# Designing a minibinder for an Oerskovia DUF3892 protein

A histidine on a strand, with an arginine beside it, marks the binding site on this DUF3892 domain-containing protein from Oerskovia. All structures and binding outcomes here are computed predictions, not measurements.

Target sequence: MPFIRAIRTMQLDPDSEDEHPSGEPVEHLVAVLHSVTTTGTTTATSVVGVHRRIMAGERFRTFDERNHHQADVVARTDHHGHRALSTTVDGRTSDHLWRLPRF

Starting binder, 80 residues: SKERERQEKVLKKMYLTLRSVEAAVSKRDKKLRERYDNIMDDVDLLLVSIFTNPNAKKDFEKLEKKFKKTLKKILKALAN

Predicted starting complex, target first:
Amino acid sequence: MPFIRAIRTMQLDPDSEDEHPSGEPVEHLVAVLHSVTTTGTTTATSVVGVHRRIMAGERFRTFDERNHHQADVVARTDHHGHRALSTTVDGRTSDHLWRLPRF
Amino acid sequence: SKERERQEKVLKKMYLTLRSVEAAVSKRDKKLRERYDNIMDDVDLLLVSIFTNPNAKKDFEKLEKKFKKTLKKILKALAN
């Protein structure tokens, strides 16, 4: 069971330099760093790669080294049909994935 | 370096292009979905390593060729 300990995001809005009150860039998750242990060497895997592995039955959890919090990682399809990841704590949706350190 | 920034900009455009067809591909046969996943994985992983990978230029050049071929096949399949 891999532990996701960091995320890579990017902005996909082509107008990201514009200062619009309603036009804030949307952050997209593109990859994660994960490890076999909560402290070991990490490996990078794409979001699509993680989604595929979860759908094949592999379990992923997040782990935040700073506070030892964890969450279950869930494969989702968003309302645009894009593969995405979310996290749950005690079966309730959590933003823990988005609170992880960036790399 | 300016070269790595240019490569990152091109990789982001590749990513956006692939994301734009993901919903359509998801409704298709396993072969097409696997072809899409293969190229999306390559794009995502190079994006995360572009500034730290010592082979980034060579890997980018290989990916650019693969992306052009793969996108052409995907678009052709979606047109049917």

That pair is target H82 and R83. The binder's first helix meets both, along with target M10, L12 and V30. Its second helix reaches from target R52 past S46 to R8. Each round mutates the running best, initially the starting binder.

## Round 1

Problem: In helix 1, K12 rests against target M10, and R19 hydrogen-bonds to target H82. What does K12->H/R19->I do?

Solution: The variant ranks lower, with no reliable placement. Losing arginine's hydrogen bonds may contribute, but the two mutations cannot be separated.

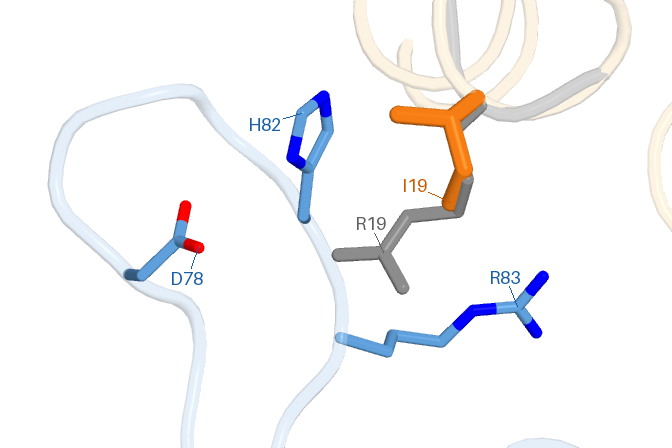
R19->I overlaid on the earlier pose near target H82 and R83, with the old side chain gray, the new orange and target residues blue. The close-ups each come from a single predicted structure, whose polar contacts are dashed; the text goes by what most predictions agree on, which may be fewer bonds.

## Round 2

Problem: L45, in helix 2, lies against target A44 and T45. How does L45->Y fare?

Solution: It comes out behind in the prediction, and its position is uncertain. Tyrosine may be too bulky against this strand.

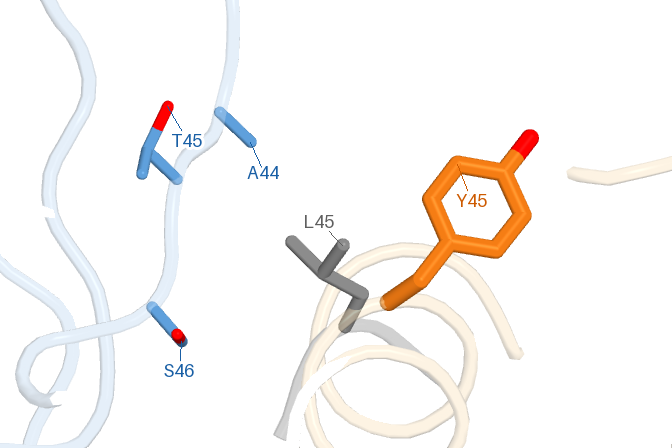
L45->Y beside target A44, T45 and S46.

## Round 3

Problem: Binder V48, in helix 2, touches target R8, A31 and F103. What follows from V48->Y?

Solution: The rank is about the same, so valine stays. Tyrosine keeps a backbone hydrogen bond to target R8 and trades A31 for A44, suggesting some room here.

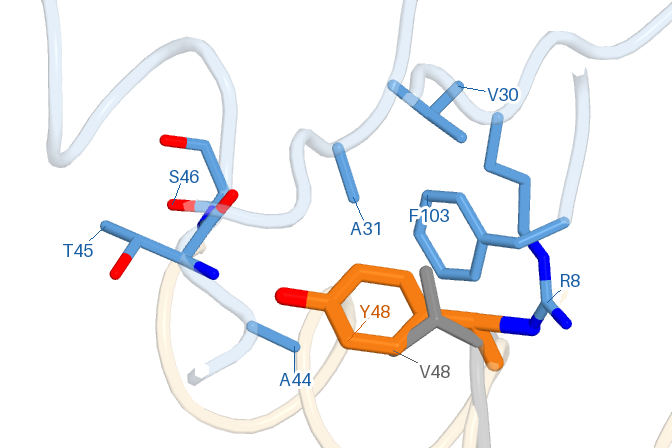
V48->Y among target R8, A31, A44 and F103.

## Round 4

Problem: Binder K12 leans on target M10. Does K12->R matter?

Solution: It ranks far higher and becomes the running best. Arginine still touches target M10, and binder Y15 gains a hydrogen bond to target H28, while binder L16 and M40 lose contacts. These changes do not readily explain so large a gain.

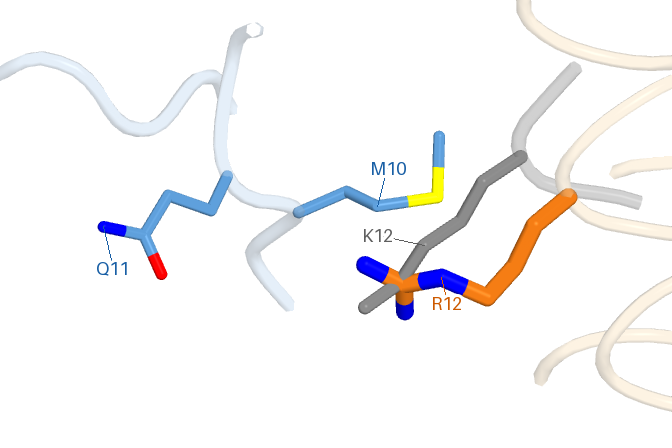
K12->R beside target M10 and Q11.

## Round 5

Problem: D41, in helix 2, hydrogen-bonds to target S46 and forms a salt bridge with target R52. What happens with D41->S?

Solution: The modelled interaction gets much weaker, and no dependable pose emerges. Short, neutral serine cannot form the salt bridge, which probably accounts for the drop.

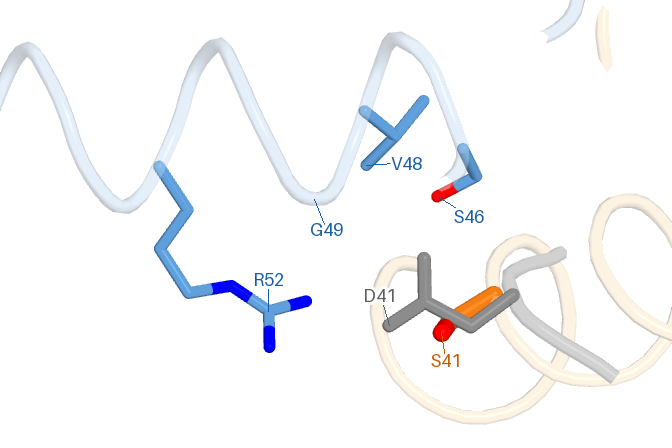
D41->S near target S46 and R52.

## Round 6

Problem: L16, in helix 1, now lacks a consistent target contact. L47, in helix 2, makes a backbone hydrogen bond to target R8. Where does L16->K/L47->Y rank?

Solution: Far higher, and both mutations carry forward. Lysine reaches target L12 and D18 and hydrogen-bonds to S16. Tyrosine keeps the backbone bond and covers target R8, M10 and V30. A positive charge plausibly suits the acidic loop, and a ring the largely nonpolar strand surface, though neither is tested alone.

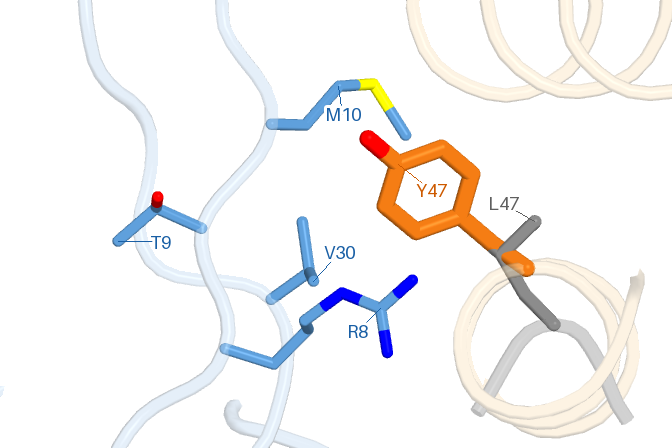
L47->Y with target R8, M10 and V30.

## Round 7

Problem: Binder R12 touches target M10 and hydrogen-bonds to the Q11 backbone. Binder R19 contacts target H28 and H82. What does R12->E/R19->L do?

Solution: The design falls far behind in the prediction, without a settled pose. Both positions lose hydrogen-bond donors, and the target's acidic loop may repel glutamate.

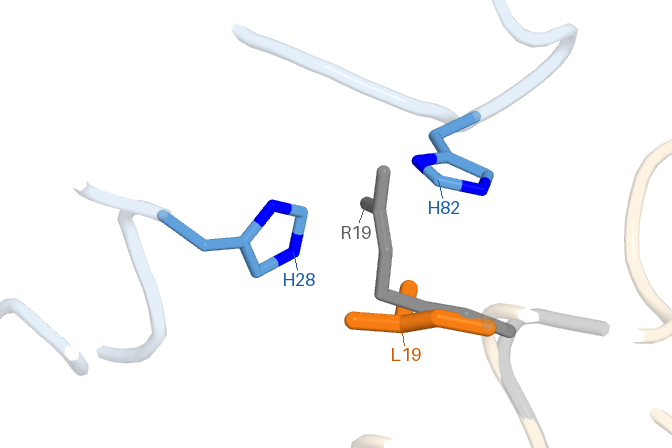
R19->L near target H28 and H82.

## Round 8

Problem: Binder R19 lies against target H28 and H82, hydrogen-bonding to the latter. What about R19->L alone?

Solution: It ranks far lower. Leucine touches both histidines but cannot make the hydrogen bond, and binder K16 loses its bond to target S16. Packing alone seems insufficient at position 19.

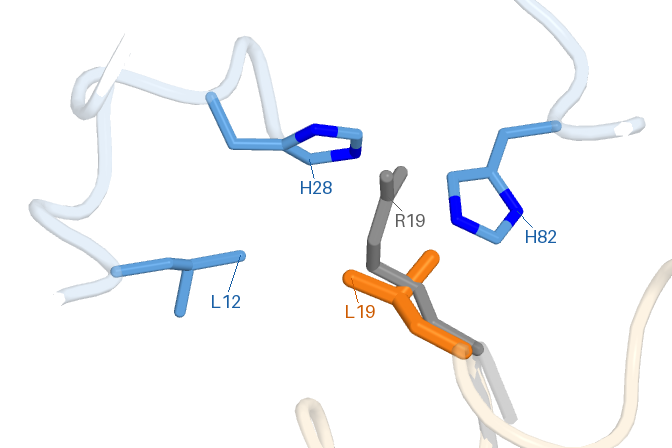
R19->L with target L12, H28 and H82.

## Round 9

Problem: Binder R12 meets target M10 and Q11, while binder D41 pairs with target S46 and R52. How does R12->H/D41->Y compare?

Solution: The modelled interaction is much weaker, and the placement unreliable. Losing the acid at 41 is a likely cause, as in round 5, though histidine may contribute.

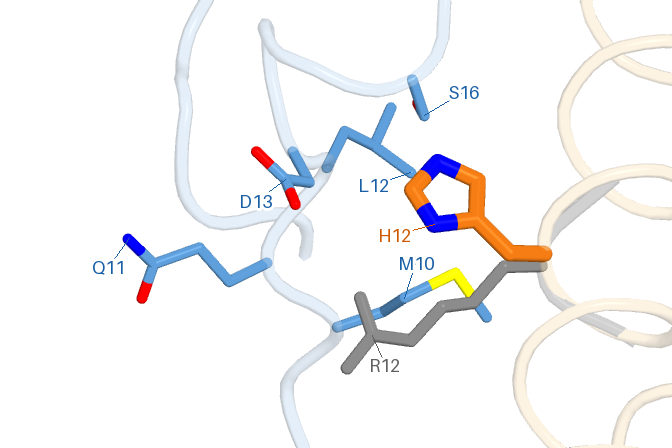
R12->H overlaid on the earlier pose near target M10, Q11 and L12.

## Round 10

Problem: Binder K16 contacts target L12, S16 and D18, and binder Y47 covers target R8, M10 and V30. What follows from K16->R/Y47->K?

Solution: The rank drops sharply, with no trustworthy pose. Replacing the ring with a positive charge near target R8 may hurt, but neither mutation is isolated.

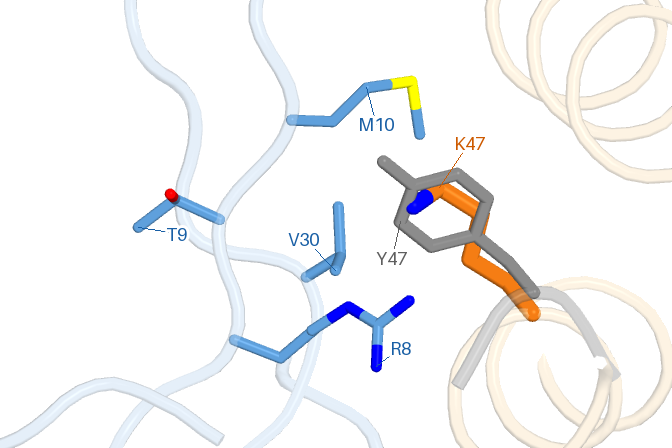
Y47->K beside target R8, M10 and V30.

## Round 11

Problem: In helix 1, R19 and E22 both hydrogen-bond to target H82, and E22 forms a salt bridge with target R83. Where does R19->N/E22->F land?

Solution: Far behind in the prediction. Asparagine only grazes target L12 and H82, while phenylalanine rests on G81 and H82. New salt bridges from binder E34 to target R52 and R83 apparently cannot replace the lost polar contacts.

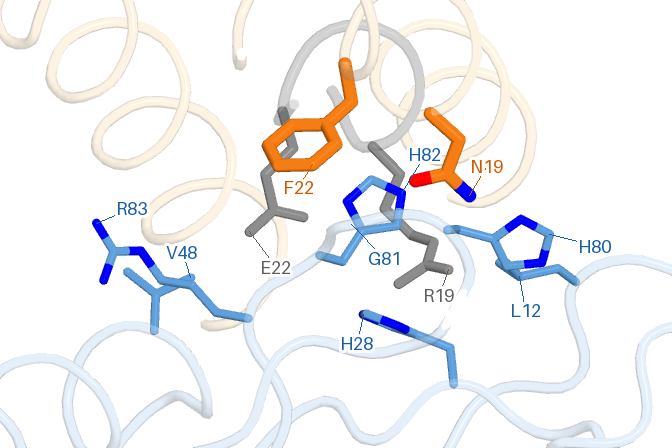
R19->N/E22->F near target L12, G81, H82 and R83.

## Round 12

Problem: Binder Y47 spans target R8, M10 and V30. What does Y47->R do?

Solution: It ranks far lower and cannot be placed reliably. This single mutation supports the inference that the patch prefers a ring to a positive charge.

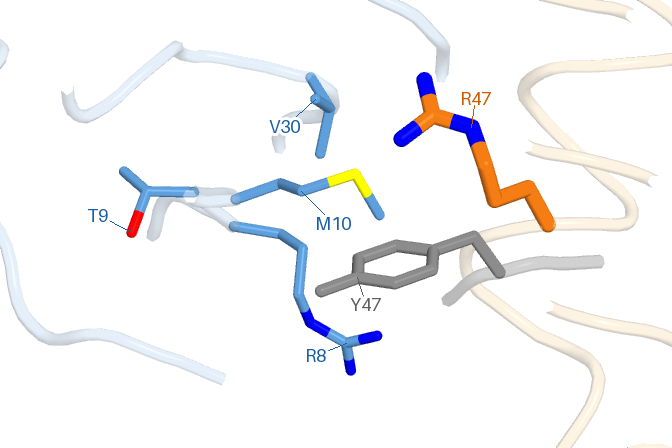
Y47->R beside target R8, M10 and V30.

## Round 13

Problem: Binder E22 engages target H82 and both the backbone and charge of R83. How does E22->W fare?

Solution: The modelled interaction gets much weaker. Tryptophan touches both residues and hydrogen-bonds to the target G81 backbone, but this seems a poor substitute for glutamate's polar network.

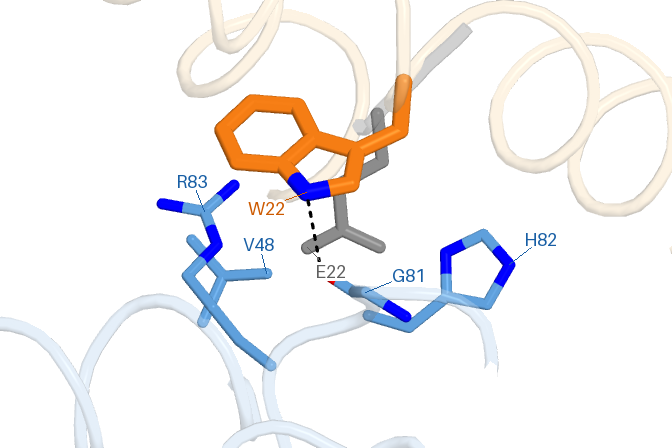
E22->W with target G81, H82 and R83.

## Round 14

Problem: In helix 1, Y15 sits on target M10, L12, H28 and V30, and R19 hydrogen-bonds to target H82. What happens with Y15->V/R19->H?

Solution: The pair ranks far lower. Valine misses target V30, and histidine touches target H28 and H82 without the hydrogen bond. Shorter reach at either position could be responsible.

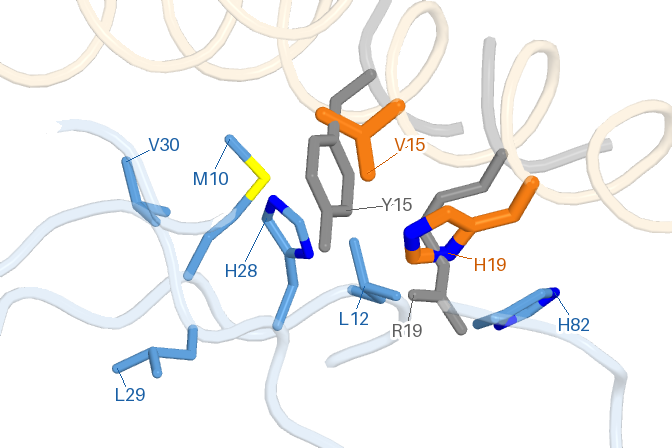
Y15->V/R19->H among target M10, H28, V30 and H82.

## Round 15

Problem: In helix 2, M40 touches target V48, and Y47 covers target R8, M10 and V30. How does M40->F/Y47->T compare?

Solution: It comes out far behind in the prediction. The binder shifts, with phenylalanine meeting target H28 and threonine reaching only target V30. Added bulk at 40, the missing ring at 47, or both may displace it.

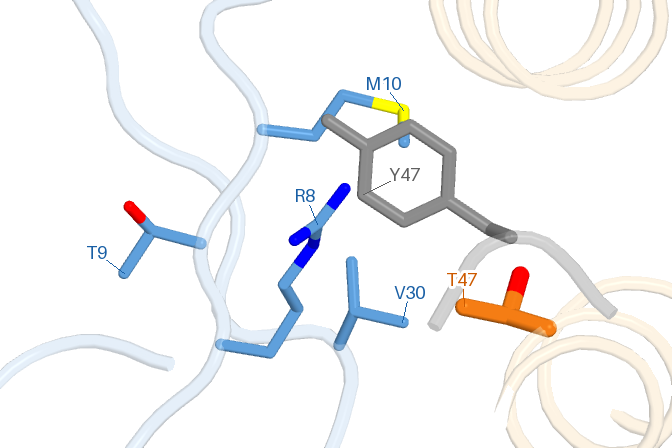
Y47->T near target R8, M10 and V30.

## Round 16

Problem: Binder R12 contacts target M10 and Q11, and binder V48 contacts target R8 and F103. What does R12->K/V48->T do?

Solution: The rank is essentially unchanged, and the running best stays. Lysine keeps arginine's contacts and adds target L12. Threonine keeps valine's packing but loses the backbone bond to target R8. Conserved charge and shape probably cushion the swaps.

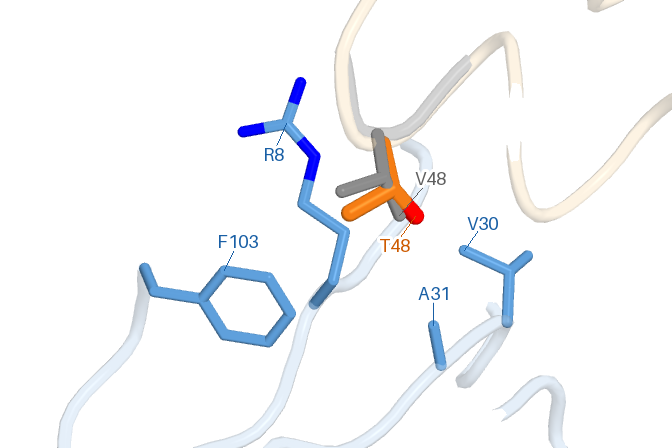
V48->T beside target R8 and F103.

## Round 17

Problem: Binder M40 rests against V48 in the target's helix. Where does M40->E rank?

Solution: About level, so methionine stays. Glutamate keeps that contact and forms a salt bridge with target R83, while binder E22 loses its own. The exchange may cancel out.

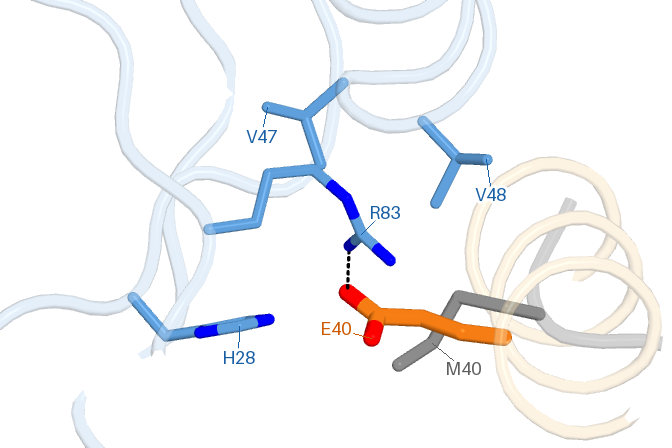
M40->E near target V48 and R83.

## Round 18

Problem: Binder R12 meets target M10 and Q11, and D44, in helix 2, touches target S46. What follows from R12->K/D44->V?

Solution: The variant ranks higher and becomes the running best. Valine adds target V30, lysine adds target L12, and binder K16 trades its bond to target S16 for a salt bridge with D15. Since lysine also appears in the level result of round 16, valine's nonpolar packing is the likelier cause, though it is never tested alone.

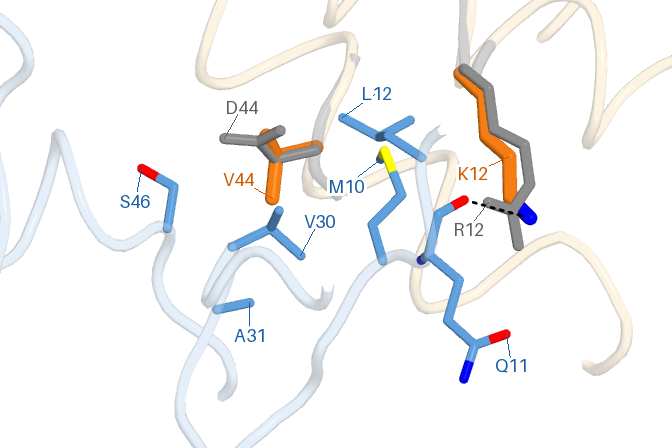
R12->K/D44->V with target M10, L12, V30 and S46.

## What this target wants

The overall best is the round 18 design, which ranks far above the start. It carries L16->K/D44->V/L47->Y, with position 12 back at lysine.

Final binder: SKERERQEKVLKKMYKTLRSVEAAVSKRDKKLRERYDNIMDDVVLLYVSIFTNPNAKKDFEKLEKKFKKTLKKILKALAN

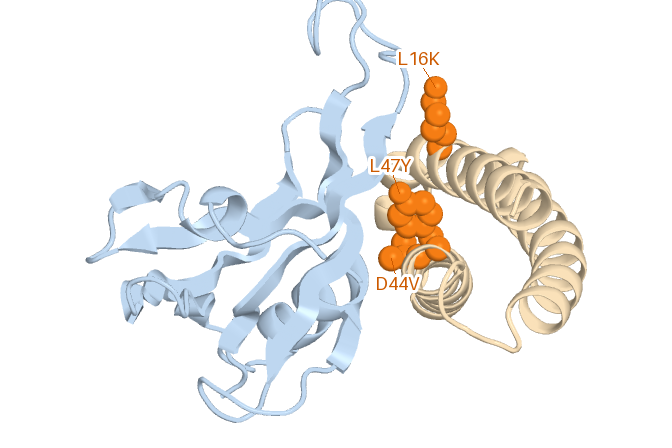
The final complex, with the target pale blue, the binder pale orange and side chains that differ from the start as orange spheres.

On binder helix 1, the predictions favor arginine at 19 and glutamate at 22 for polar contacts with target H82 and R83. They also favor lysine or arginine at 12 and, on evidence from paired mutations, tyrosine at 15 and lysine at 16 near the target's acidic loop.

On helix 2, they favor aspartate at 41 facing target S46 and R52, leucine at 45, tyrosine at 47 over target R8, M10 and V30, and probably valine at 44. Binder D37 pairs with target R52 and R83 but is untested. Position 40 tolerates glutamate, and 48 accepts tyrosine or threonine.

The predictions disfavor trading the charged groups at 19, 22 or 41 for neutral ones, putting a bulky ring at 45, or placing a positive charge at 47.